Fitting an antibody to a polar site on antibiotic biosynthesis monooxygenase

Charged and polar groups are costly to bury, because a binder must replace the water it strips from them. This site on antibiotic biosynthesis monooxygenase from Lentihominibacter has many, spread across helices, strands and loops among a few hydrophobic side chains. All structures and binding changes here come from computation, and none is confirmed by measurement.

Target sequence: MTALTMLVTYKAKPGMRQTYVQQLRSSGILKKIREENGCLSYDFYFSEEDENTLLLVEQWQDADCQKIHLEQPHMKEAMAVKEQYIDQTSVVKASTL

Starting antibody Fv: VH: EVQLVESGGGLVQPGGSLRLSCAASGFTFSYDTIHWVRQAPGKGLEWVGWIKLPRGRTNYADSVKGRFTISADTSKNTAYLQMNSLRAEDTAVYYCARDRFPDSEEPSSALYFAYWGQGTLVTVSS VL: DIQMTQSPSSLSASVGDRVTITCRASQDIKNYVAWYQQKPGKAPKLLIYSADNLESGVPSRFSGSGSGTDFTLTISSLQPEDFATYYCQQVFYSPTTFGQGTKVEIK

In silico complex, binder last:
């Protein structure tokens, strides 16, 4: 029915959250993700209160599109970047009211 | 019933411009992707571009990038293809298409074009 | 861009024949393939999605198979209304791309 929304909270290594996002952008990974056939949006937000926390909001046309996303070769590259800069990851699926 | 209706095709000279419309009914634009696909006479299908709603992100085939622009007006439930700097090789029937709805009993993927308009012919000729 | 190469480009067959059309991707696309039927003057019609799922309302004589780079559309018993051109499409990579088409003619 509705698009799939994923809220991904990252705890970055001290001082690294902006570097993480910059690396995804400069390497072209972020562009490849946003150009995926099923990607509606893929946006980062920095926590106002915690300098090492950032939020990723992903929107996919459906769950199969998100599965296809995880299977993309550029996601192996994205995981390698994440391992360099991110200490903790938590994922929540969001529902609309 | 879901319907897509293209309009705006016609004869245009090389270097000219034309705007196509894709009017949707039977669903309201929300989190949707609307595609444009073209077919030159006697040839196969070529994807032209998409617009992803509601954010309005677009992507284009290399053959049209920089010359074509896709937009949408959600209040009119209509997507548009603005074609500029037209060339003879742009001559084709232009279809708009929509992915499968994910809300069926069957496996769903919103990437396969289940809904197509009837097409509108664009002829680029001197 | 991913090339989708169909074989054969055209074929002639009799009513009742088993018809097989193949599609080869230039890279691994998992199972993310669709098949379309197009009759002259009409828009394409989705037949098969995700390699082997039959779209609602499509006759059971149509089936799809394959994974990775090699995919097949089969018509188990060709009917007069199956005279058409068939296209495969990959949706795993952006941009989505189509095969060049296979024209099926009835003898």
């Amino acid at each position: 029915m509705t698009a799939l929304t994923m809220l991904v909270t990252y705890k970055a290594k001290p001082g690294m959250r902006q570097t993480y996002v910059q690396q995804l952008r400069s390497s072209g990974i972020l562009k490849k993700i946003r150009e995926e056939n099923g990607c509606l949006s893929y946006d980062f937000y920095f926590s106002e209160e915690d300098e090492n926390t950032l939020l990723l909001v992903e929107q996919w046309q459906d769950a199969d599109c998100q599965k296809i996303h995880l299977e993309q070769p550029h996601m192996k590259e994205a995981m390698a970047v994440k391992e360099q800069y991110i200490d903790q990851t938590s994922v929540v699926k969001a529902s609309t009211l | 019933e879901v319907q897509l209706v293209e309009s705006g095709g016609g004869l245009v000279q090389p270097g000219g411009s034309l705007r196509l419309s894709c009017a949707a009914s039977g669903f309201t634009f929300s989190y949707d992707t609307i595609h444009w696909v073209r077919q030159a006479p006697g040839k196969g299908l070529e994807w032209v571009g998409w617009i992803k709603l509601p954010r309005g992100r677009t992507n284009y085939a290399d053959s049209v990038k920089g010359r074509f622009t896709i937009s949408a007006d959600t209040s009119k439930n209509t997507a548009y293809l603005q074609m500029n700097s037209l060339r003879a090789e742009d001559t084709a029937v232009y279809y708009c298409a929509r992915d499968r709805f994910p809300d069926s009993e069957e496996p769903s993927s919103a990437l396969y074009f289940a809904y197509w308009g009837q097409g509108t012919l664009v002829t680029v000729s001197s | 861009d991913i090339q989708m190469t169909q074989s054969p480009s055209s074929l002639s067959a009799s009513v009742g024949d088993r018809v097989t059309i193949t599609c080869r991707a230039s890279q691994d696309i998992k199972n993310y393939v669709a098949w379309y039927q197009q009759k002259p003057g009409k828009a394409p019609k989705l037949l098969i999605y995700s390699a082997d799922n039959l779209e609602s309302g499509v006759p059971s004589r149509f089936s799809g198979s394959g994974s990775g780079t090699d995919f097949t559309l089969t018509i188990s018993s060709l009917q007069p209304e199956d005279f058409a051109t068939y296209y495969c499409q990959q949706v795993f990579y952006s941009p989505t791309t189509f095969g060049q088409g296979t024209k099926v003619e009835i003898k």

Numbering is sequential along each chain. Binder residues are marked HC (heavy chain) or LC (light chain), and unmarked residues belong to the target. Each round is compared with the parent sequence, the best design so far.

Round 1. HC p.Lys52Leu/p.Arg57Lys/p.Asp99Leu is expected to lower affinity sharply, and the model cannot place the variant reliably. In the parent, HC Lys52 hydrogen-bonds to the backbone of Asn37 and Cys39, and both it and HC Asp99 bond to Gln61. Leucine side chains cannot do this, which probably matters. HC Lys57 also keeps a positive charge near Arg34. The parent stays.

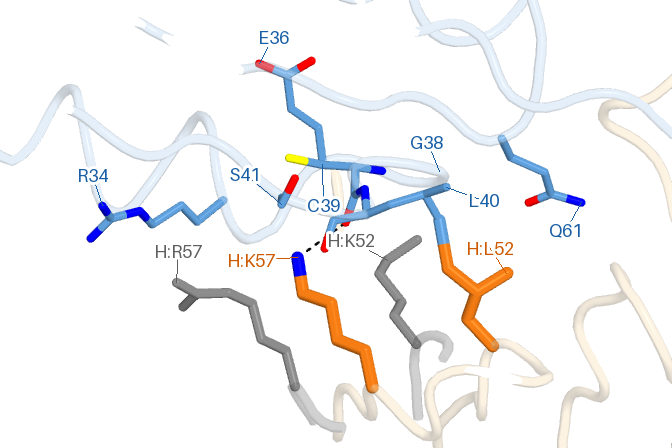
HC p.Lys52Leu/p.Arg57Lys near target Arg34, Cys39 and Gln61, with old side chains gray, new ones orange and target residues blue. Dashes in these pictures mark polar contacts in a single prediction; the text follows the consensus of the predictions, so the two can differ.

Round 2. HC p.Tyr31Leu/p.Ser104Glu with LC p.Ala51Gly appears to compromise predicted binding, leaving no dependable pose. Only HC Tyr31 has steady contacts to lose, with Ala3 and Leu40, but the other swaps could affect loop shape, so the cause is unresolved. None is kept.

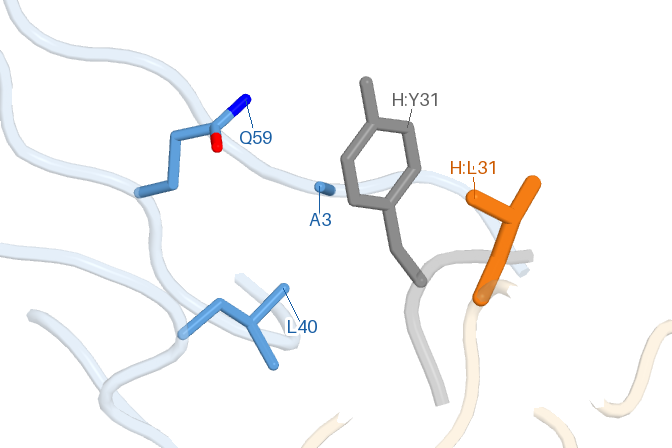
HC p.Tyr31Leu beside target Ala3, Leu40 and Gln59.

Round 3. Here's the takeaway for HC p.Arg57Trp/p.Pro102Arg: predicted binding improves. HC Arg57 lies against Arg34, positive beside positive. Tryptophan plausibly relieves that repulsion while laying a broad ring against Arg34 and Ser41. HC Arg102 only grazes Met1 and Asp62, where proline sat snugly. HC Lys52 trades its bonds to Asn37 and Gln61 for the backbone of Arg34 and Glu36. This becomes the parent sequence.

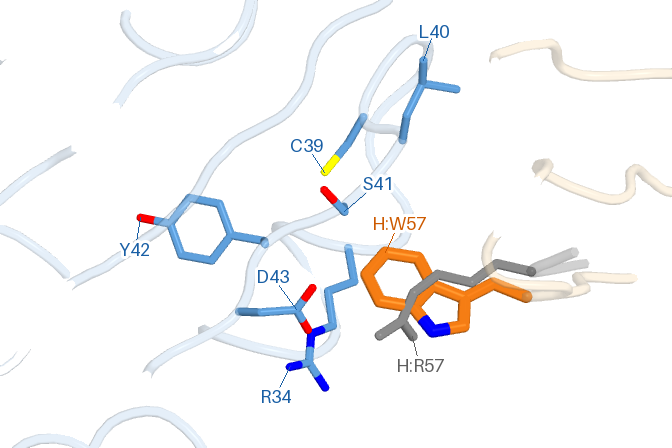
HC p.Arg57Trp beside target Arg34, Ser41 and Tyr42.

Round 4. HC p.Thr33Gly with LC p.Ser94Tyr/p.Thr96Asn is expected to weaken affinity greatly. HC Gly33 gives up threonine's hydrogen bond to Gln61. LC Tyr94 rests against Glu35 and bonds through its backbone to Gln72, but loses serine's bond to the Glu35 backbone. LC position 96 skims Asn37 either way, and LC Tyr32 loses its bond to Glu71. The new contacts apparently cannot repay these losses, and the parent stands.

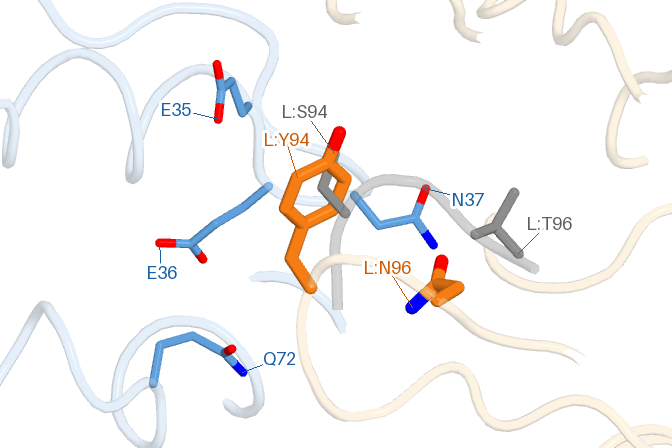
LC p.Ser94Tyr/p.Thr96Asn near target Glu35, Asn37 and Gln72.

Round 5. HC p.Lys52Ile/p.Leu111Val with LC p.Tyr32Val looks severely damaging to modelled binding, with no trustworthy placement. Isoleucine cannot donate HC Lys52's backbone-directed hydrogen bonds. Valine shortens HC Leu111, which reaches Asn37, Cys65 and Ile68, and removes the LC Tyr32 ring from Ile68 and Glu71. Any of these could be responsible, and all are dropped.

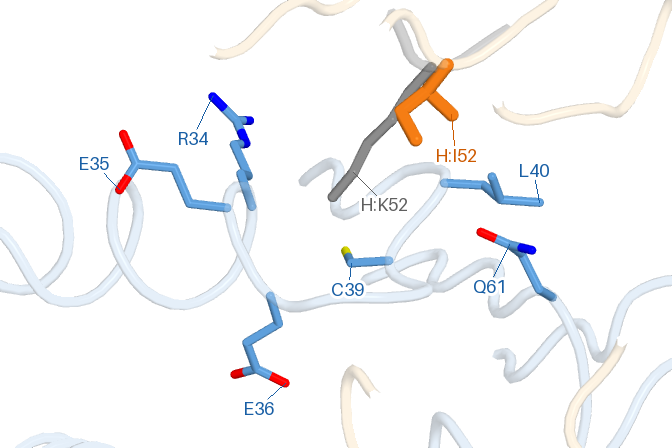
HC p.Lys52Ile laid onto the parent's pose, near target Arg34, Glu36 and Cys39.

Round 6. For HC p.Trp57Asp/p.Arg102Tyr/p.Leu111Phe, the prediction is that binding deteriorates badly, and the pose becomes uncertain. Aspartate might seem a natural partner for Arg34, but it sacrifices the ring's surface and brings negative charge toward Asp43. Phenylalanine may crowd the space HC Leu111 fills, while HC Arg102 has little contact to lose. The parent is retained.

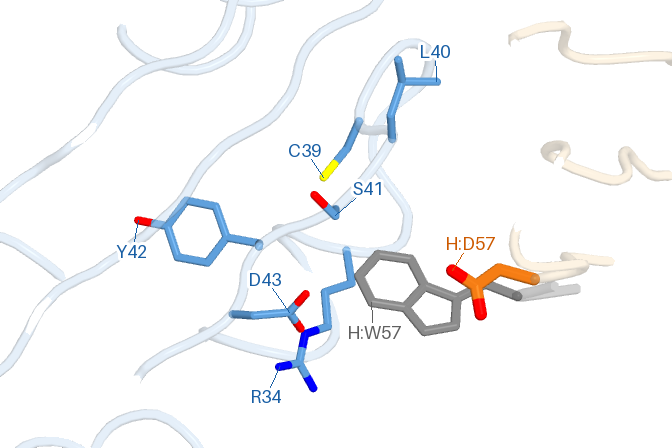
HC p.Trp57Asp near target Arg34, Ser41 and Asp43.

Round 7. HC p.Trp57Asp/p.Ser108Tyr/p.Ala110Lys is expected to cut affinity steeply, again without a reliable pose. Besides removing the tryptophan, it enlarges two small residues whose backbones bond to the target: HC Ser108 to Asp64, and HC Ala110 to Gln61 and Asp62. Bulk may hinder so close an approach, even with lysine offered to an acidic patch. Nothing carries forward.

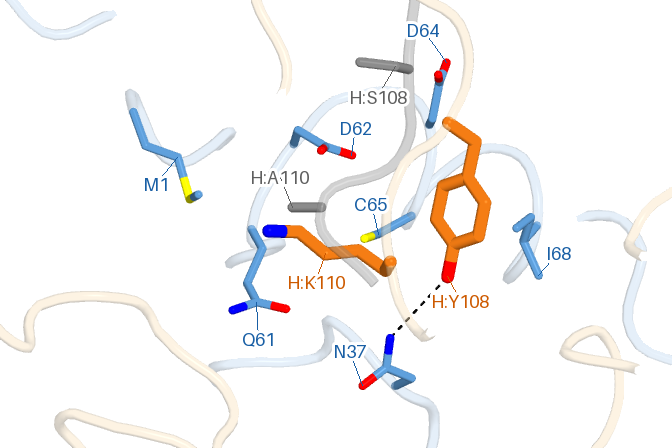
HC p.Ser108Tyr/p.Ala110Lys near target Gln61, Asp62 and Asp64.

Round 8. HC p.Thr33Leu/p.Leu111Phe appears to compromise predicted binding heavily, and no convincing complex emerges. HC Leu33 cannot make threonine's hydrogen bond to Gln61 and branches farther from the backbone. HC Phe111 again puts a rigid ring where leucine meets Asn37, Cys65 and Ile68. Poor fit at either position is plausible, and the parent remains.

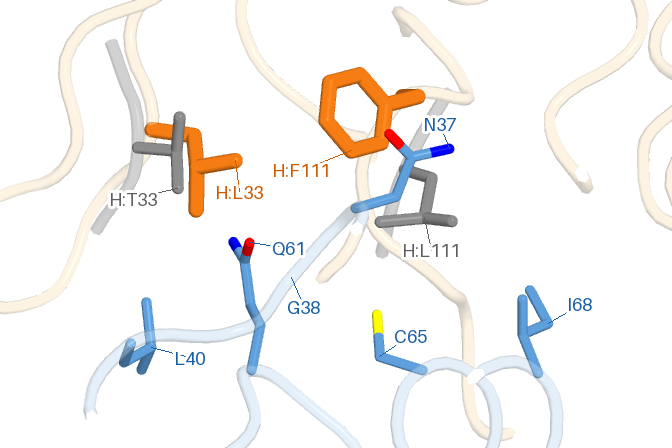
HC p.Thr33Leu/p.Leu111Phe near target Asn37, Gln61, Cys65 and Ile68.

Round 9. The takeaway for HC p.Arg102Pro/p.Ser104Glu is that predicted binding holds steady. The restored proline settles against Met1, while HC Glu104 loses serine's faint touch there. Since undoing the arginine costs little, HC Trp57 probably supplies the gain in round 3, although the accompanying swap prevents a clean test. The parent is unchanged.

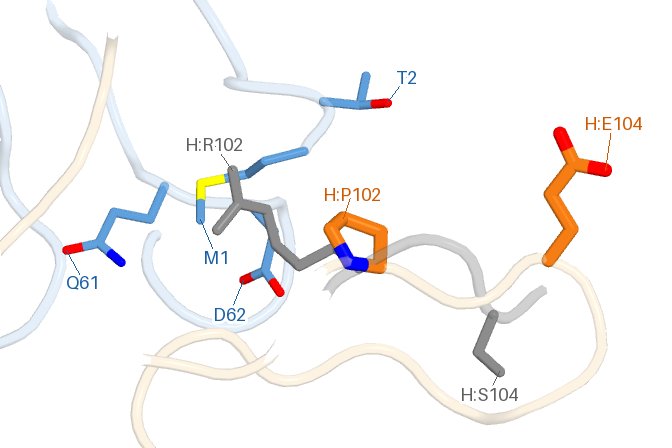
HC p.Arg102Pro/p.Ser104Glu near target Met1 and Asp62.

Round 10. HC p.Lys52Thr/p.Trp57Phe/p.Leu111Asp is expected to lower affinity drastically, and its placement is unresolved. Threonine is polar but probably too short to reach HC Lys52's backbone partners. Phenylalanine offers Arg34 a smaller ring, and HC Asp111 would bury a charge beside Cys65 and Ile68. These swaps are discarded.

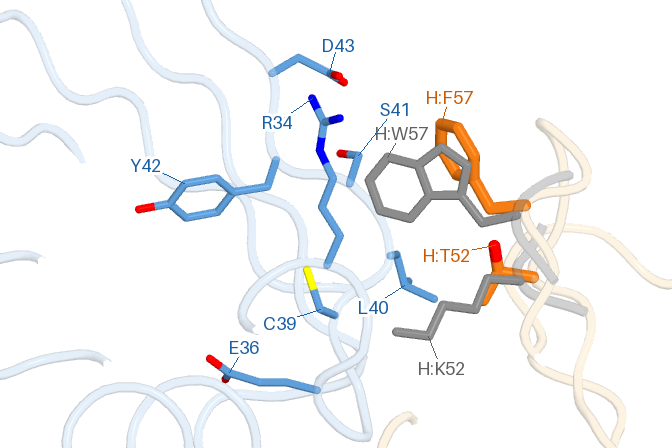
HC p.Lys52Thr/p.Trp57Phe laid onto the parent's pose, near target Arg34, Glu36, Cys39 and Ser41.

Round 11. HC p.Phe29Leu/p.Glu106Lys with LC p.Asn31Lys appears to boost modelled binding. The contacts do not explain why. Neither HC position touches the target steadily, before or after, and LC Lys31 gains only a like-charged neighbor, Lys67. Loop shape or longer-range attraction to this acidic site might contribute. All three swaps enter the parent sequence.

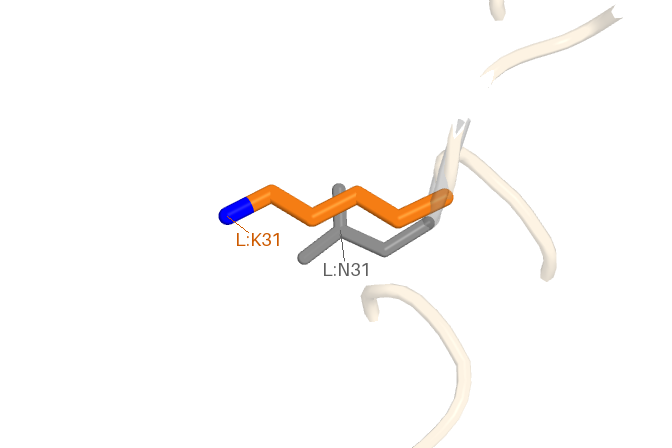
LC p.Asn31Lys, with no target residue close enough to be drawn.

Round 12. With HC p.Asn59Ser and LC p.Val91Thr, predicted binding deteriorates sharply. HC position 59 still just brushes Glu35, and LC position 91 keeps its backbone bond to Asn37, but LC Tyr93 loses its own. A hydroxyl replacing valine's methyl may disturb this loop, though so small a contact change explains the drop only partly. The parent stays.

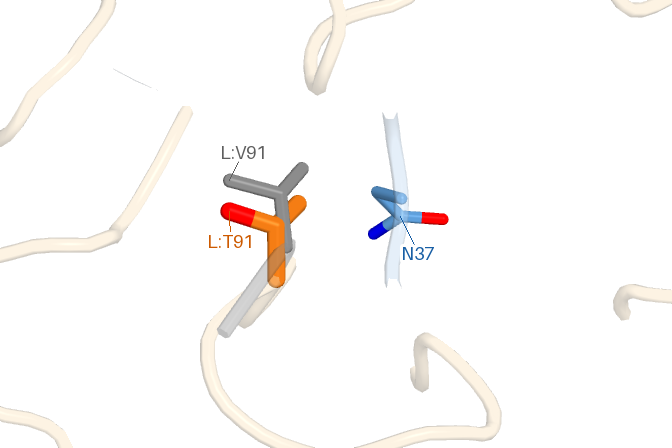
LC p.Val91Thr beside target Asn37.

Round 13. HC p.Arg102Ser with LC p.Asp52Ser/p.Phe92Tyr is expected to raise affinity. HC Arg102 has no steady contact by now, whereas serine hydrogen-bonds to Asp62 and, through its backbone, to Thr2. LC Tyr92 keeps phenylalanine's contact with Ile68 and backbone bond to Gln72, and bonds to Glu71 as LC Tyr32 lets go. LC position 52 stays out of contact. Hydroxyls meeting carboxylates plausibly help, and all three swaps are kept.

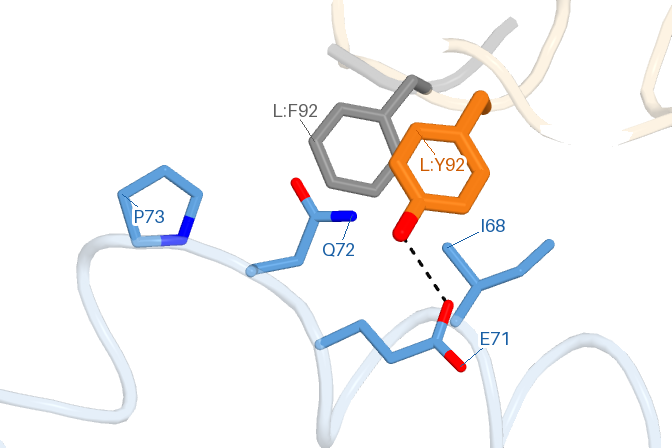
LC p.Phe92Tyr beside target Ile68, Glu71 and Gln72.

Round 14. HC p.Tyr31Gly/p.Thr33Ile/p.Pro54Ile appears to strengthen predicted binding. The outgoing residues make at most glancing contacts in this parent. Now HC Ile33 and HC Ile54 close around Leu40, with HC Ile33 also meeting Gln61 and HC Gly31 brushing Leu40. Burying this leucine likely outweighs the packing lost at Asp62 and Asp64. Isoleucine shares threonine's beta branch, which may distinguish it from the earlier glycine and leucine. This becomes the parent sequence.

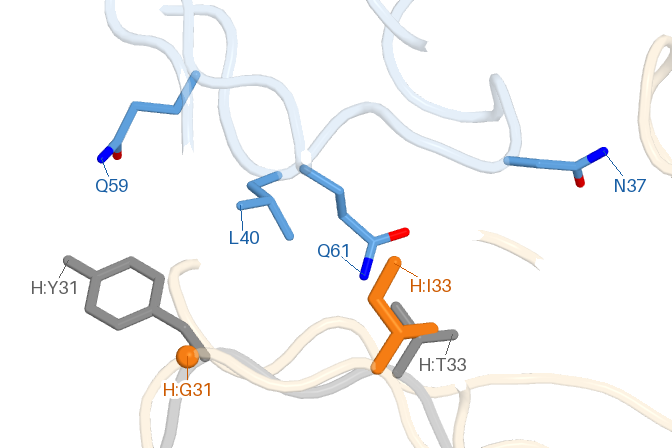
HC p.Tyr31Gly/p.Thr33Ile near target Leu40, Gln59 and Gln61.

Round 15. For HC p.Ser108Tyr/p.Ala110Tyr with LC p.Tyr32Met, the takeaway is a large predicted loss of binding. HC Tyr108 bonds to Asp64 through its backbone rather than serine's hydroxyl, and leans on Asp64 and Ile68. HC Tyr110 extends alanine's Gln61 contact to Asp62, and LC Met32 retains Ile68. However, HC Ile33 loses Gln61 and HC Phe101 loses Met1, suggesting that the added bulk displaces neighbors. The parent stands.

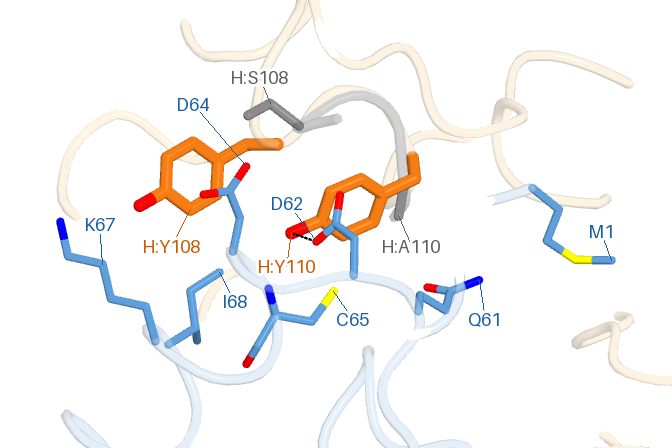
HC p.Ser108Tyr/p.Ala110Tyr near target Gln61, Asp62, Asp64 and Ile68.

The best design comes from round 14, with a confidently modelled interface and predicted binding far better than at the start. It carries HC p.Phe29Leu/p.Tyr31Gly/p.Thr33Ile/p.Pro54Ile/p.Arg57Trp/p.Pro102Ser/p.Glu106Lys and LC p.Asn31Lys/p.Asp52Ser/p.Phe92Tyr.

Final sequence: VH: EVQLVESGGGLVQPGGSLRLSCAASGFTLSGDIIHWVRQAPGKGLEWVGWIKLIRGWTNYADSVKGRFTISADTSKNTAYLQMNSLRAEDTAVYYCARDRFSDSEKPSSALYFAYWGQGTLVTVSS VL: DIQMTQSPSSLSASVGDRVTITCRASQDIKKYVAWYQQKPGKAPKLLIYSASNLESGVPSRFSGSGSGTDFTLTISSLQPEDFATYYCQQVYYSPTTFGQGTKVEIK

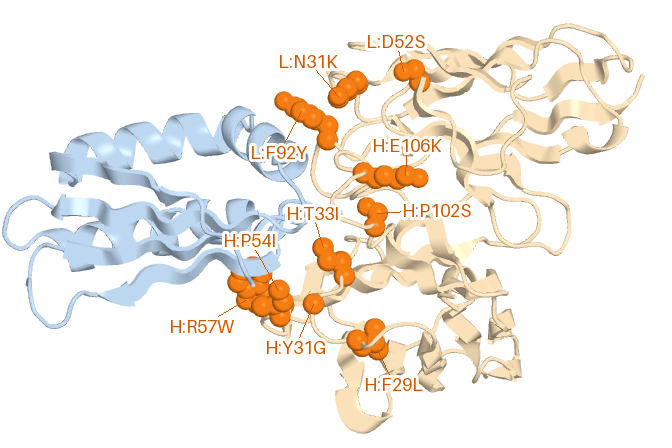
The whole final complex, with the target pale blue, the binder pale orange and side chains that differ from the start as orange spheres.

Because the swaps come in groups, preferences at single positions remain inferences. The predictions favor a long hydrogen-bond donor, HC Lys52, reaching the backbone of Arg34, Glu36 and Cys39. Around it they favor a broad aromatic, HC Trp57, over Arg34 and Ser41, and branched hydrophobes, HC Ile33 and HC Ile54, around Leu40. HC Leu111 suits the space by Asn37 and Cys65, while LC Tyr32 and LC Tyr92 cover Ile68.

Polar partners complete the modelled interface: HC Arg55 for Asp43, HC Asp99 for Gln61, HC Ser108 for Asp64 and LC Tyr92 for Glu71. The backbones of LC Val91 and LC Tyr93 hold Asn37, and LC Ser94 holds the Glu35 backbone. The predictions argue against replacing HC Lys52 or HC Leu111, putting either charge at HC position 57, enlarging HC Ser108 and HC Ala110, or making even modest swaps that unsettle the backbone bonds to Asn37.